# Designing a minibinder for a DUF1579 family protein

The target is a DUF1579 family protein from Actinomycetes.

Target sequence: MSAADPQHPFAALLGRWQTTGTVLDDAGAPAVAVEGTDEYELMVGDRWVVHRVDVRLGPDRARALELIGDHDPQARTWAMHAFDADGSYSLMRASRRPDGSWLFAADEVRAGLRVHADGRSMSATWERWMPPDRWLRWMDLRFERQNVCQPTG

Starting binder sequence: EEFDFDDAVKRLFIHLIERPIKESKDGKTISVGDFFDFLDDMFESFYGDSEPAEKALRKFREEHPDPDRRLDFDEAERIIEEIFEEFLRLQ

All structures and effects described here are computed, not measured.

## Helix 2 and the start of the binder chain

Trial 1. In binder helix 2, S45 hydrogen-bonds to target R47, and F46 rests on target M43, W48 and L67. How does S45E/F46Y affect predicted recognition?

Prediction: Recognition suffers greatly against the starting design, which remains the current lead. No reliable pose emerges, so contacts cannot explain the loss. The longer glutamate may fit poorly, or tyrosine's hydroxyl may clash with nonpolar surroundings.

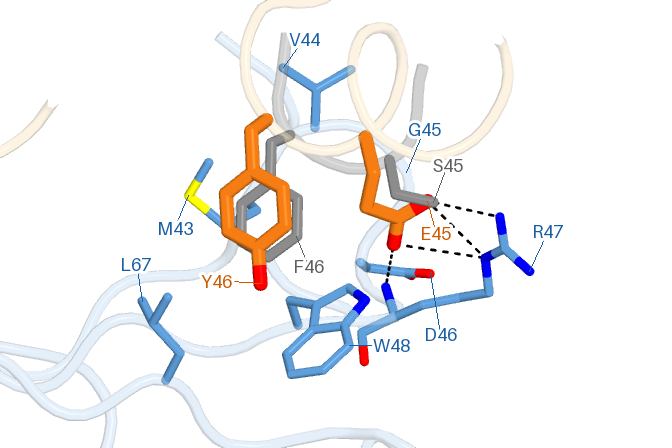
S45E/F46Y near target M43, R47, W48 and L67, with old side chains gray, new ones orange and target residues blue. Only one of the repeated predictions is pictured each time, with dashes for its possible hydrogen bonds; the description keeps to bonds found in a majority of the models.

Trial 2. In binder helix 1, F5 contacts target M43, V50 and L65, while R11 lies on target F83 and hydrogen-bonds to the G87 backbone. What is F5M/R11Y expected to do to binding?

Prediction: Probably weaken it greatly. M5 misses target V50, and Y11 keeps F83 but loses the G87 bond. Binder F3 and S45 also shed contacts. Losing either the ring at 5 or arginine's hydrogen bond could be responsible.

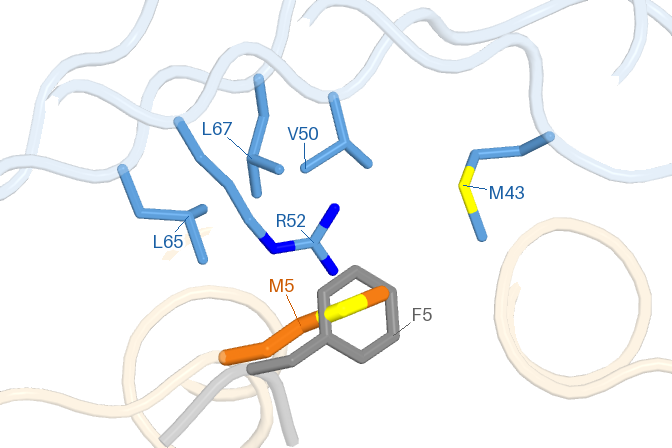
F5M beside target M43, V50 and L65.

Trial 3. Binder E1, in the N-terminal loop, makes a backbone hydrogen bond to target R63, and F46 covers target M43, W48 and L67. How does modelled binding of E1D/F46V compare with the current lead?

Prediction: It binds about as well, and the lead stands. Both new residues only graze the target, while binder S45 moves its hydrogen bond from target R47 to W48. The ring at 46 appears dispensable.

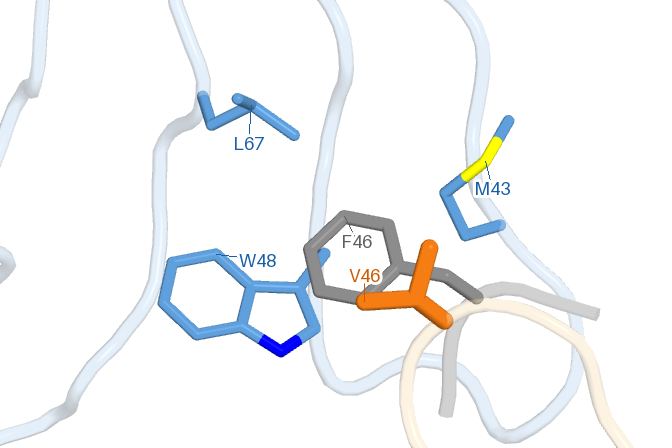
F46V beside target M43, W48 and L67.

## The helices around target W48

Trial 4. Binder L12, in helix 1, nestles against target W48, L67 and H81, whereas binder Y47, in helix 2, has no steady target contact. Does L12Y/Y47W gain or lose predicted affinity?

Prediction: It loses a great deal, and no dependable pose is found. Tyrosine may be too bulky for leucine's space, though W47 could also disturb the binder.

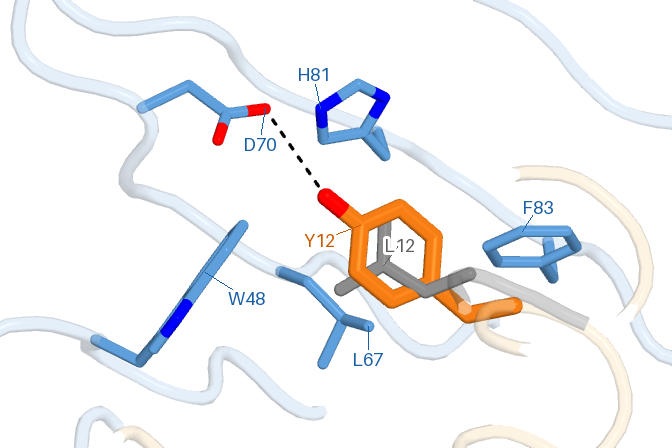
L12Y among target W48, L67 and H81.

Trial 5. Binder L16, in helix 1, leans on target W48, and S45 bonds to target R47. Is L16W/S45Y expected to enhance or reduce affinity?

Prediction: Expected to reduce it sharply. The pose shifts, with W16 meeting target H81 and Y45 reaching R47, W48, D70 and H81. Binder L12 leaves target W48 and L67, and R11 loses its bond to target G87. The large rings seem to gain contacts by displacing helix 1.

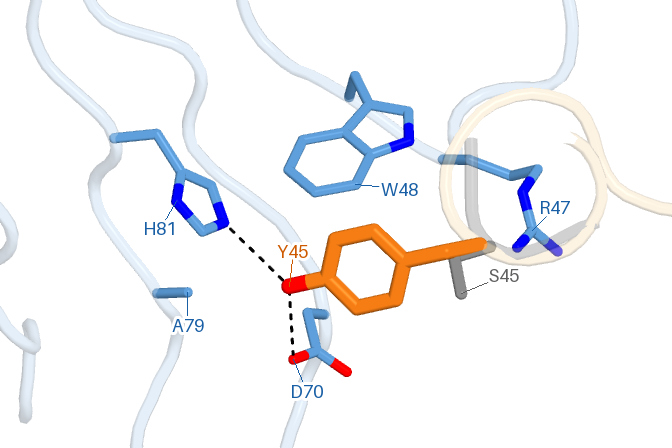
S45Y near target R47, W48, D70 and H81, with the old binder laid onto the new pose.

Trial 6. Binder L12 and F46 both touch target W48 and L67. What does L12M/F46G do to predicted recognition?

Prediction: Recognition suffers badly. M12 keeps leucine's partners and adds target F83, but G46 makes little contact and binder S45 loses its bond to target R47. Since valine is tolerated at 46, glycine may be loosening helix 2, although methionine could share the blame.

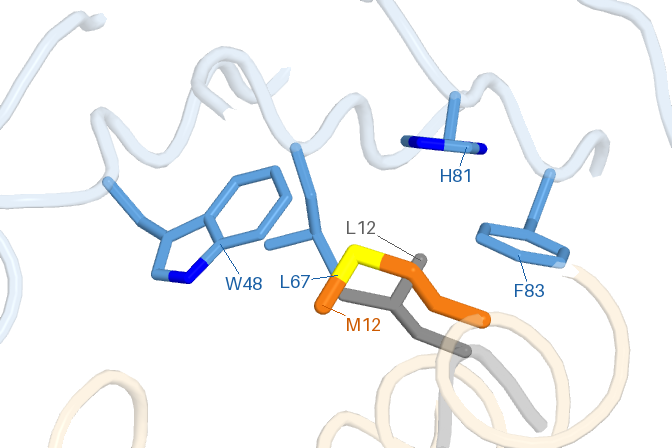
L12M among target W48, L67, H81 and F83.

Trial 7. Binder S45 bonds to target R47, while binder Y47 makes no lasting contact. What should S45V/Y47W do to predicted binding strength?

Prediction: Probably weaken it severely. V45 presses on target W48 but has no hydrogen-bonding side chain, and W47 finds no steady partner. Position 45 may need a polar group, though an indirect cost of W47 remains possible.

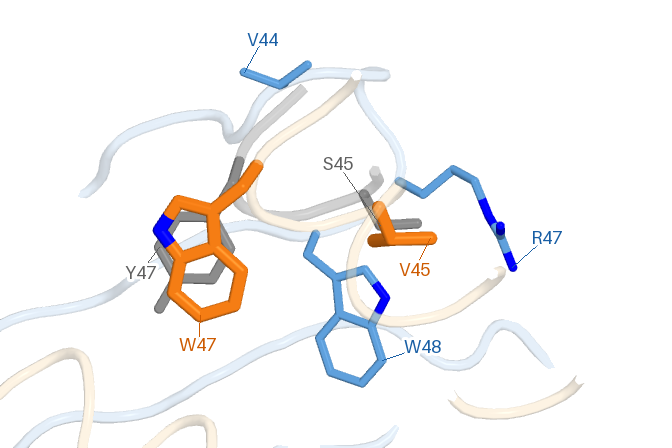
S45V/Y47W near target V44, R47 and W48.

Trial 8. In binder helix 1, H15 lies against target Y89 and hydrogen-bonds to it, while L16 touches target W48. How does H15D/L16S bind in the model?

Prediction: Far more weakly than the current lead. D15 only brushes target H81, and S16 hardly reaches W48. Short polar side chains probably leave the target's aromatic rings poorly covered.

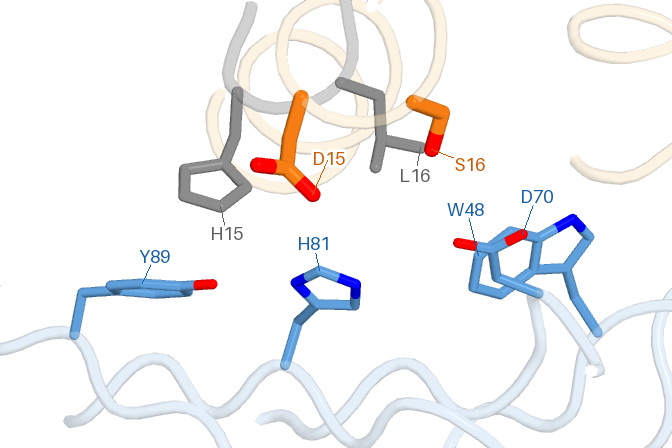
H15D/L16S near target W48, H81 and Y89.

Trial 9. Binder E1 bonds through its backbone to target R63, and S45 bonds to target R47. Does E1Q/S45D gain or lose computed affinity?

Prediction: It gains affinity and becomes the current lead. Q1 keeps the backbone bond. D45 sits against target R47 and W48 and forms a salt bridge with R47, which binder D41 gives up. A short acidic side chain plausibly suits this arginine, but neither mutation is tested alone.

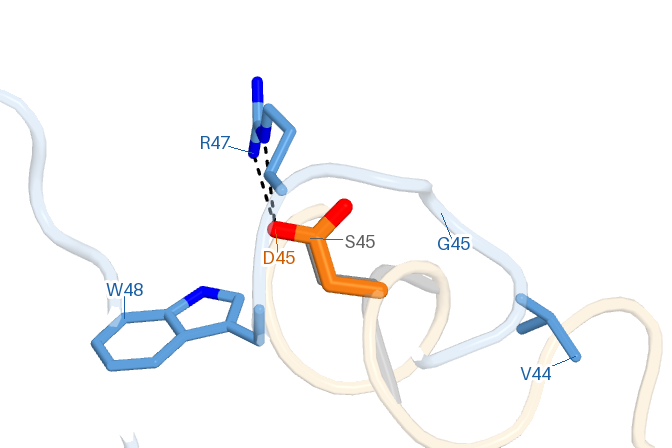
S45D beside target R47 and W48.

## The nonpolar patch at target M43 and L65

Trial 10. Binder F5 sits on target M43, V50 and L65, and E77, in binder helix 4, has no steady target contact. Is F5W/E77K expected to enhance or reduce affinity?

Prediction: Expected to reduce it. W5 keeps phenylalanine's partners and adds target L67, K77 finds no partner, and binder M42 leaves target W48. These contacts do not readily explain the loss, and the charge reversal may act indirectly.

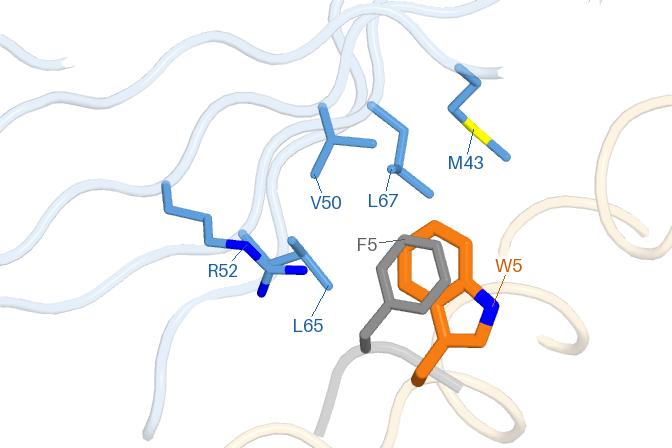
F5W against target M43, V50, L65 and L67.

Trial 11. Binder F5 occupies that same patch, and R11 engages target F83 and G87. How does F5W/R11I affect predicted recognition?

Prediction: Recognition suffers greatly. W5 trades target M43 for L67, and I11 retains F83 without the G87 bond. The drop exceeds that of F5W/E77K, hinting that arginine's hydrogen bond matters.

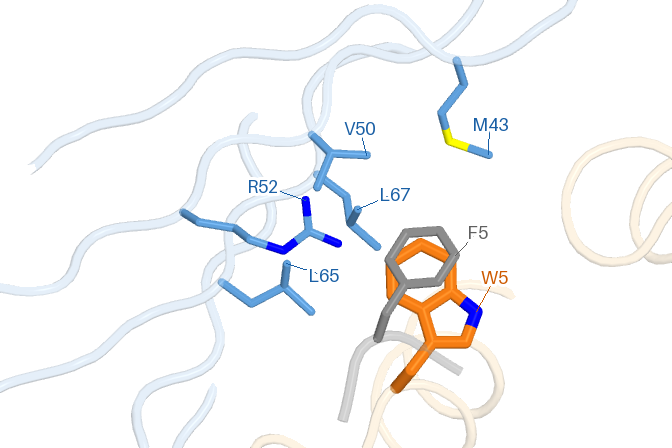
F5W near target M43, V50, L65 and L67.

Trial 12. Binder F5 and F46 both contact target M43, with F5 also reaching L65 and F46 reaching L67. What is F5H/F46M expected to do to binding?

Prediction: Probably weaken it. H5 hydrogen-bonds to target R52 but loses L65, and M46 loses L67. Binder L16 and M42 both come off target W48. Histidine may be too polar here, though the two effects cannot be separated.

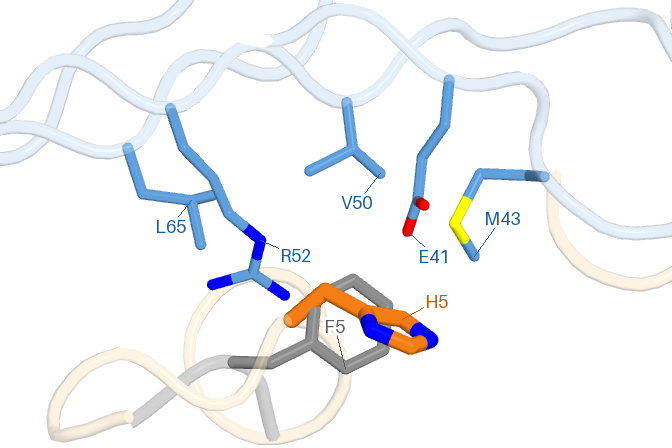
F5H near target M43, V50, R52 and L65.

Trial 13. Binder L16 touches target W48, and F46 touches target M43, W48 and L67. How does modelled binding of L16V/F46A compare with the current lead?

Prediction: It binds much as the lead does and is not kept. V16 still meets target W48, while A46 only skims M43 and V44. A smaller nonpolar residue seems sufficient at 16, and bulk again looks optional at 46.

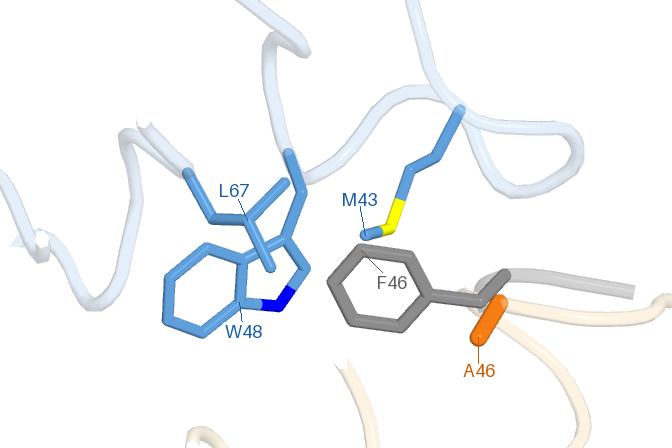
F46A near target M43, W48 and L67.

Trial 14. Binder F5 contacts target M43, V50 and L65, and A8, one helical turn along, touches target F83. Does F5W/A8I gain or lose predicted affinity?

Prediction: It gains affinity and becomes the current lead. W5 covers target M43, L65 and L67, while I8 bridges L65 and F83. Binder L16 also reaches target D70. Isoleucine probably fills space that alanine leaves empty. Since F5W fares worse with other partners, the benefit may come from I8 or from the pairing.

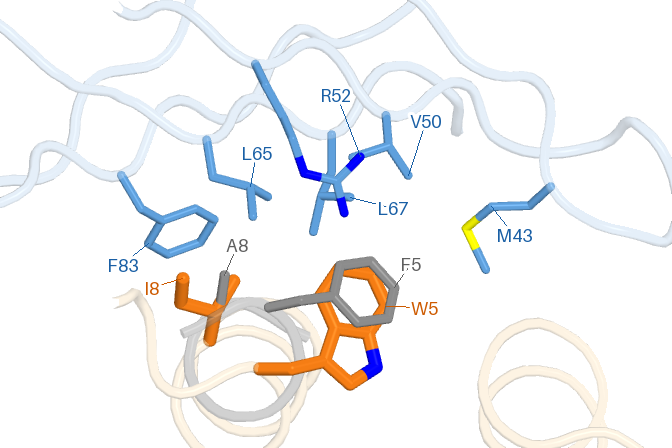
F5W/A8I against target M43, L65, L67 and F83.

## The N-terminal loop and polar positions of helix 1

Trial 15. Binder Q1 makes a backbone bond to target R63, and D7, in helix 1, has no steady target contact. Is Q1D/D7N expected to enhance or reduce affinity?

Prediction: Expected to be neither, so the lead stands. D1 drifts toward target R52, binder E2 settles against target R63, and N7 remains unengaged. The loop seems able to rearrange at little cost.

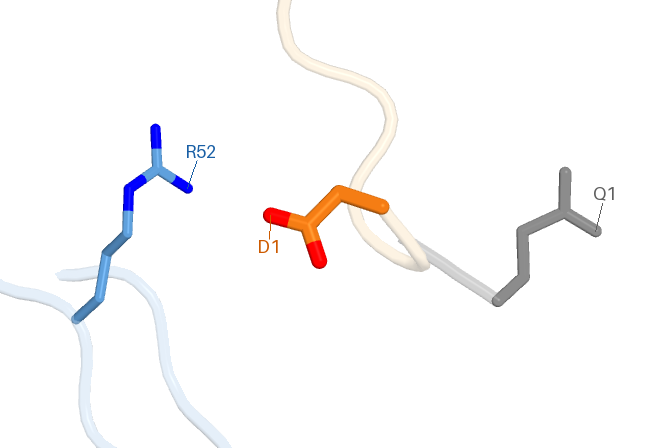
Q1D near target R52, with the old binder laid onto the new pose.

Trial 16. Binder Q1 bonds to target R63, while K22, in helix 1, lacks a steady partner. How does Q1D/K22R affect predicted recognition?

Prediction: Recognition looks essentially the same, and the lead is retained. D1 forms a salt bridge with target R52, and R22 finds no partner. A charge pair at a loose chain end may be worth little.

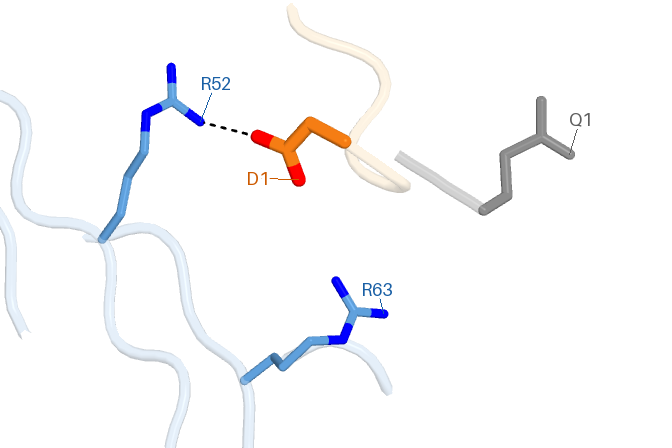
Q1D near target R52 and R63.

Trial 17. Binder Q1 bonds to target R63. Binder R19, in helix 1, forms salt bridges with target D70 and D72 but lies near the like-charged R93. What is Q1D/R19K expected to do to binding?

Prediction: Probably nothing, and the lead is unchanged. D1 pairs with target R61 and R63, while K19 scarcely reaches D72. Gains and losses may cancel, or these charge pairs may all contribute little.

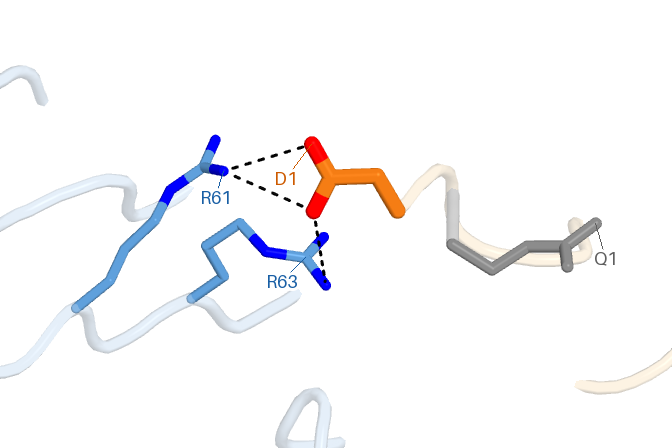
Q1D beside target R61 and R63.

Trial 18. Binder E2 grazes target R63, and R11 lies on target F83 while bonding to the G87 backbone. How does E2G/R11M bind in the model?

Prediction: More weakly than the current lead, which is kept. G2 still grazes target R63, and M11 keeps F83 but loses the G87 bond. That lost bond is the likelier cause, although glycine may also slacken the loop.

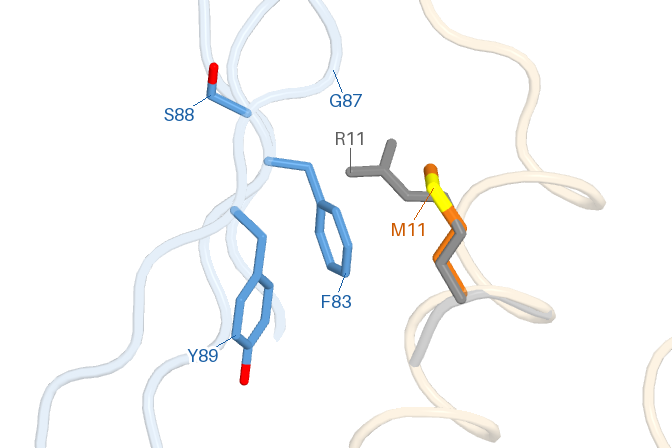
R11M near target F83 and G87.

## What this target wants

The best design overall comes from trial 14. It carries E1Q/F5W/A8I/S45D and is predicted to bind better than the starting design, with a confidently modelled interface.

Final binder sequence: QEFDWDDIVKRLFIHLIERPIKESKDGKTISVGDFFDFLDDMFEDFYGDSEPAEKALRKFREEHPDPDRRLDFDEAERIIEEIFEEFLRLQ

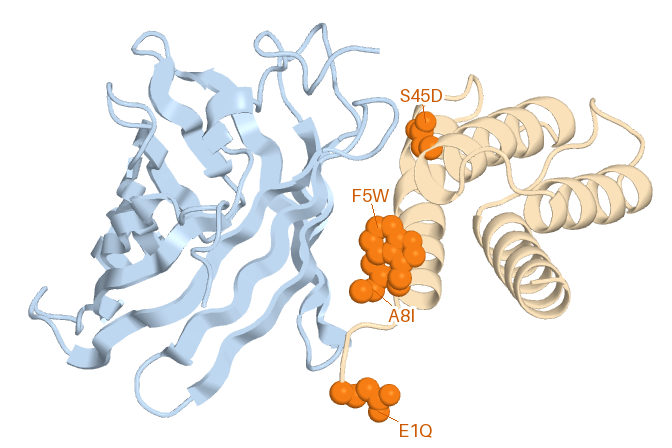
The final complex, with the target pale blue, the binder pale orange and side chains that differ from the start as orange spheres.

The predictions favor a nonpolar binder face over target M43, W48, L65, L67 and F83. Binder F3, W5 paired with I8, and L12 supply most of it, with leucine or valine at 16. Around this face they favor R11 bonding to the target G87 backbone, H15 against target Y89, and a short acidic D45 beside target R47. Binder position 46 tolerates valine or alanine, and extra salt bridges at position 1 bring no evident gain.

Because mutations come in pairs, the warnings are tentative. The predictions argue against replacing binder R11, putting large rings at 12, 16 or 45, using short polar residues at 15 and 16, and placing glutamate or valine at 45 or glycine at 46.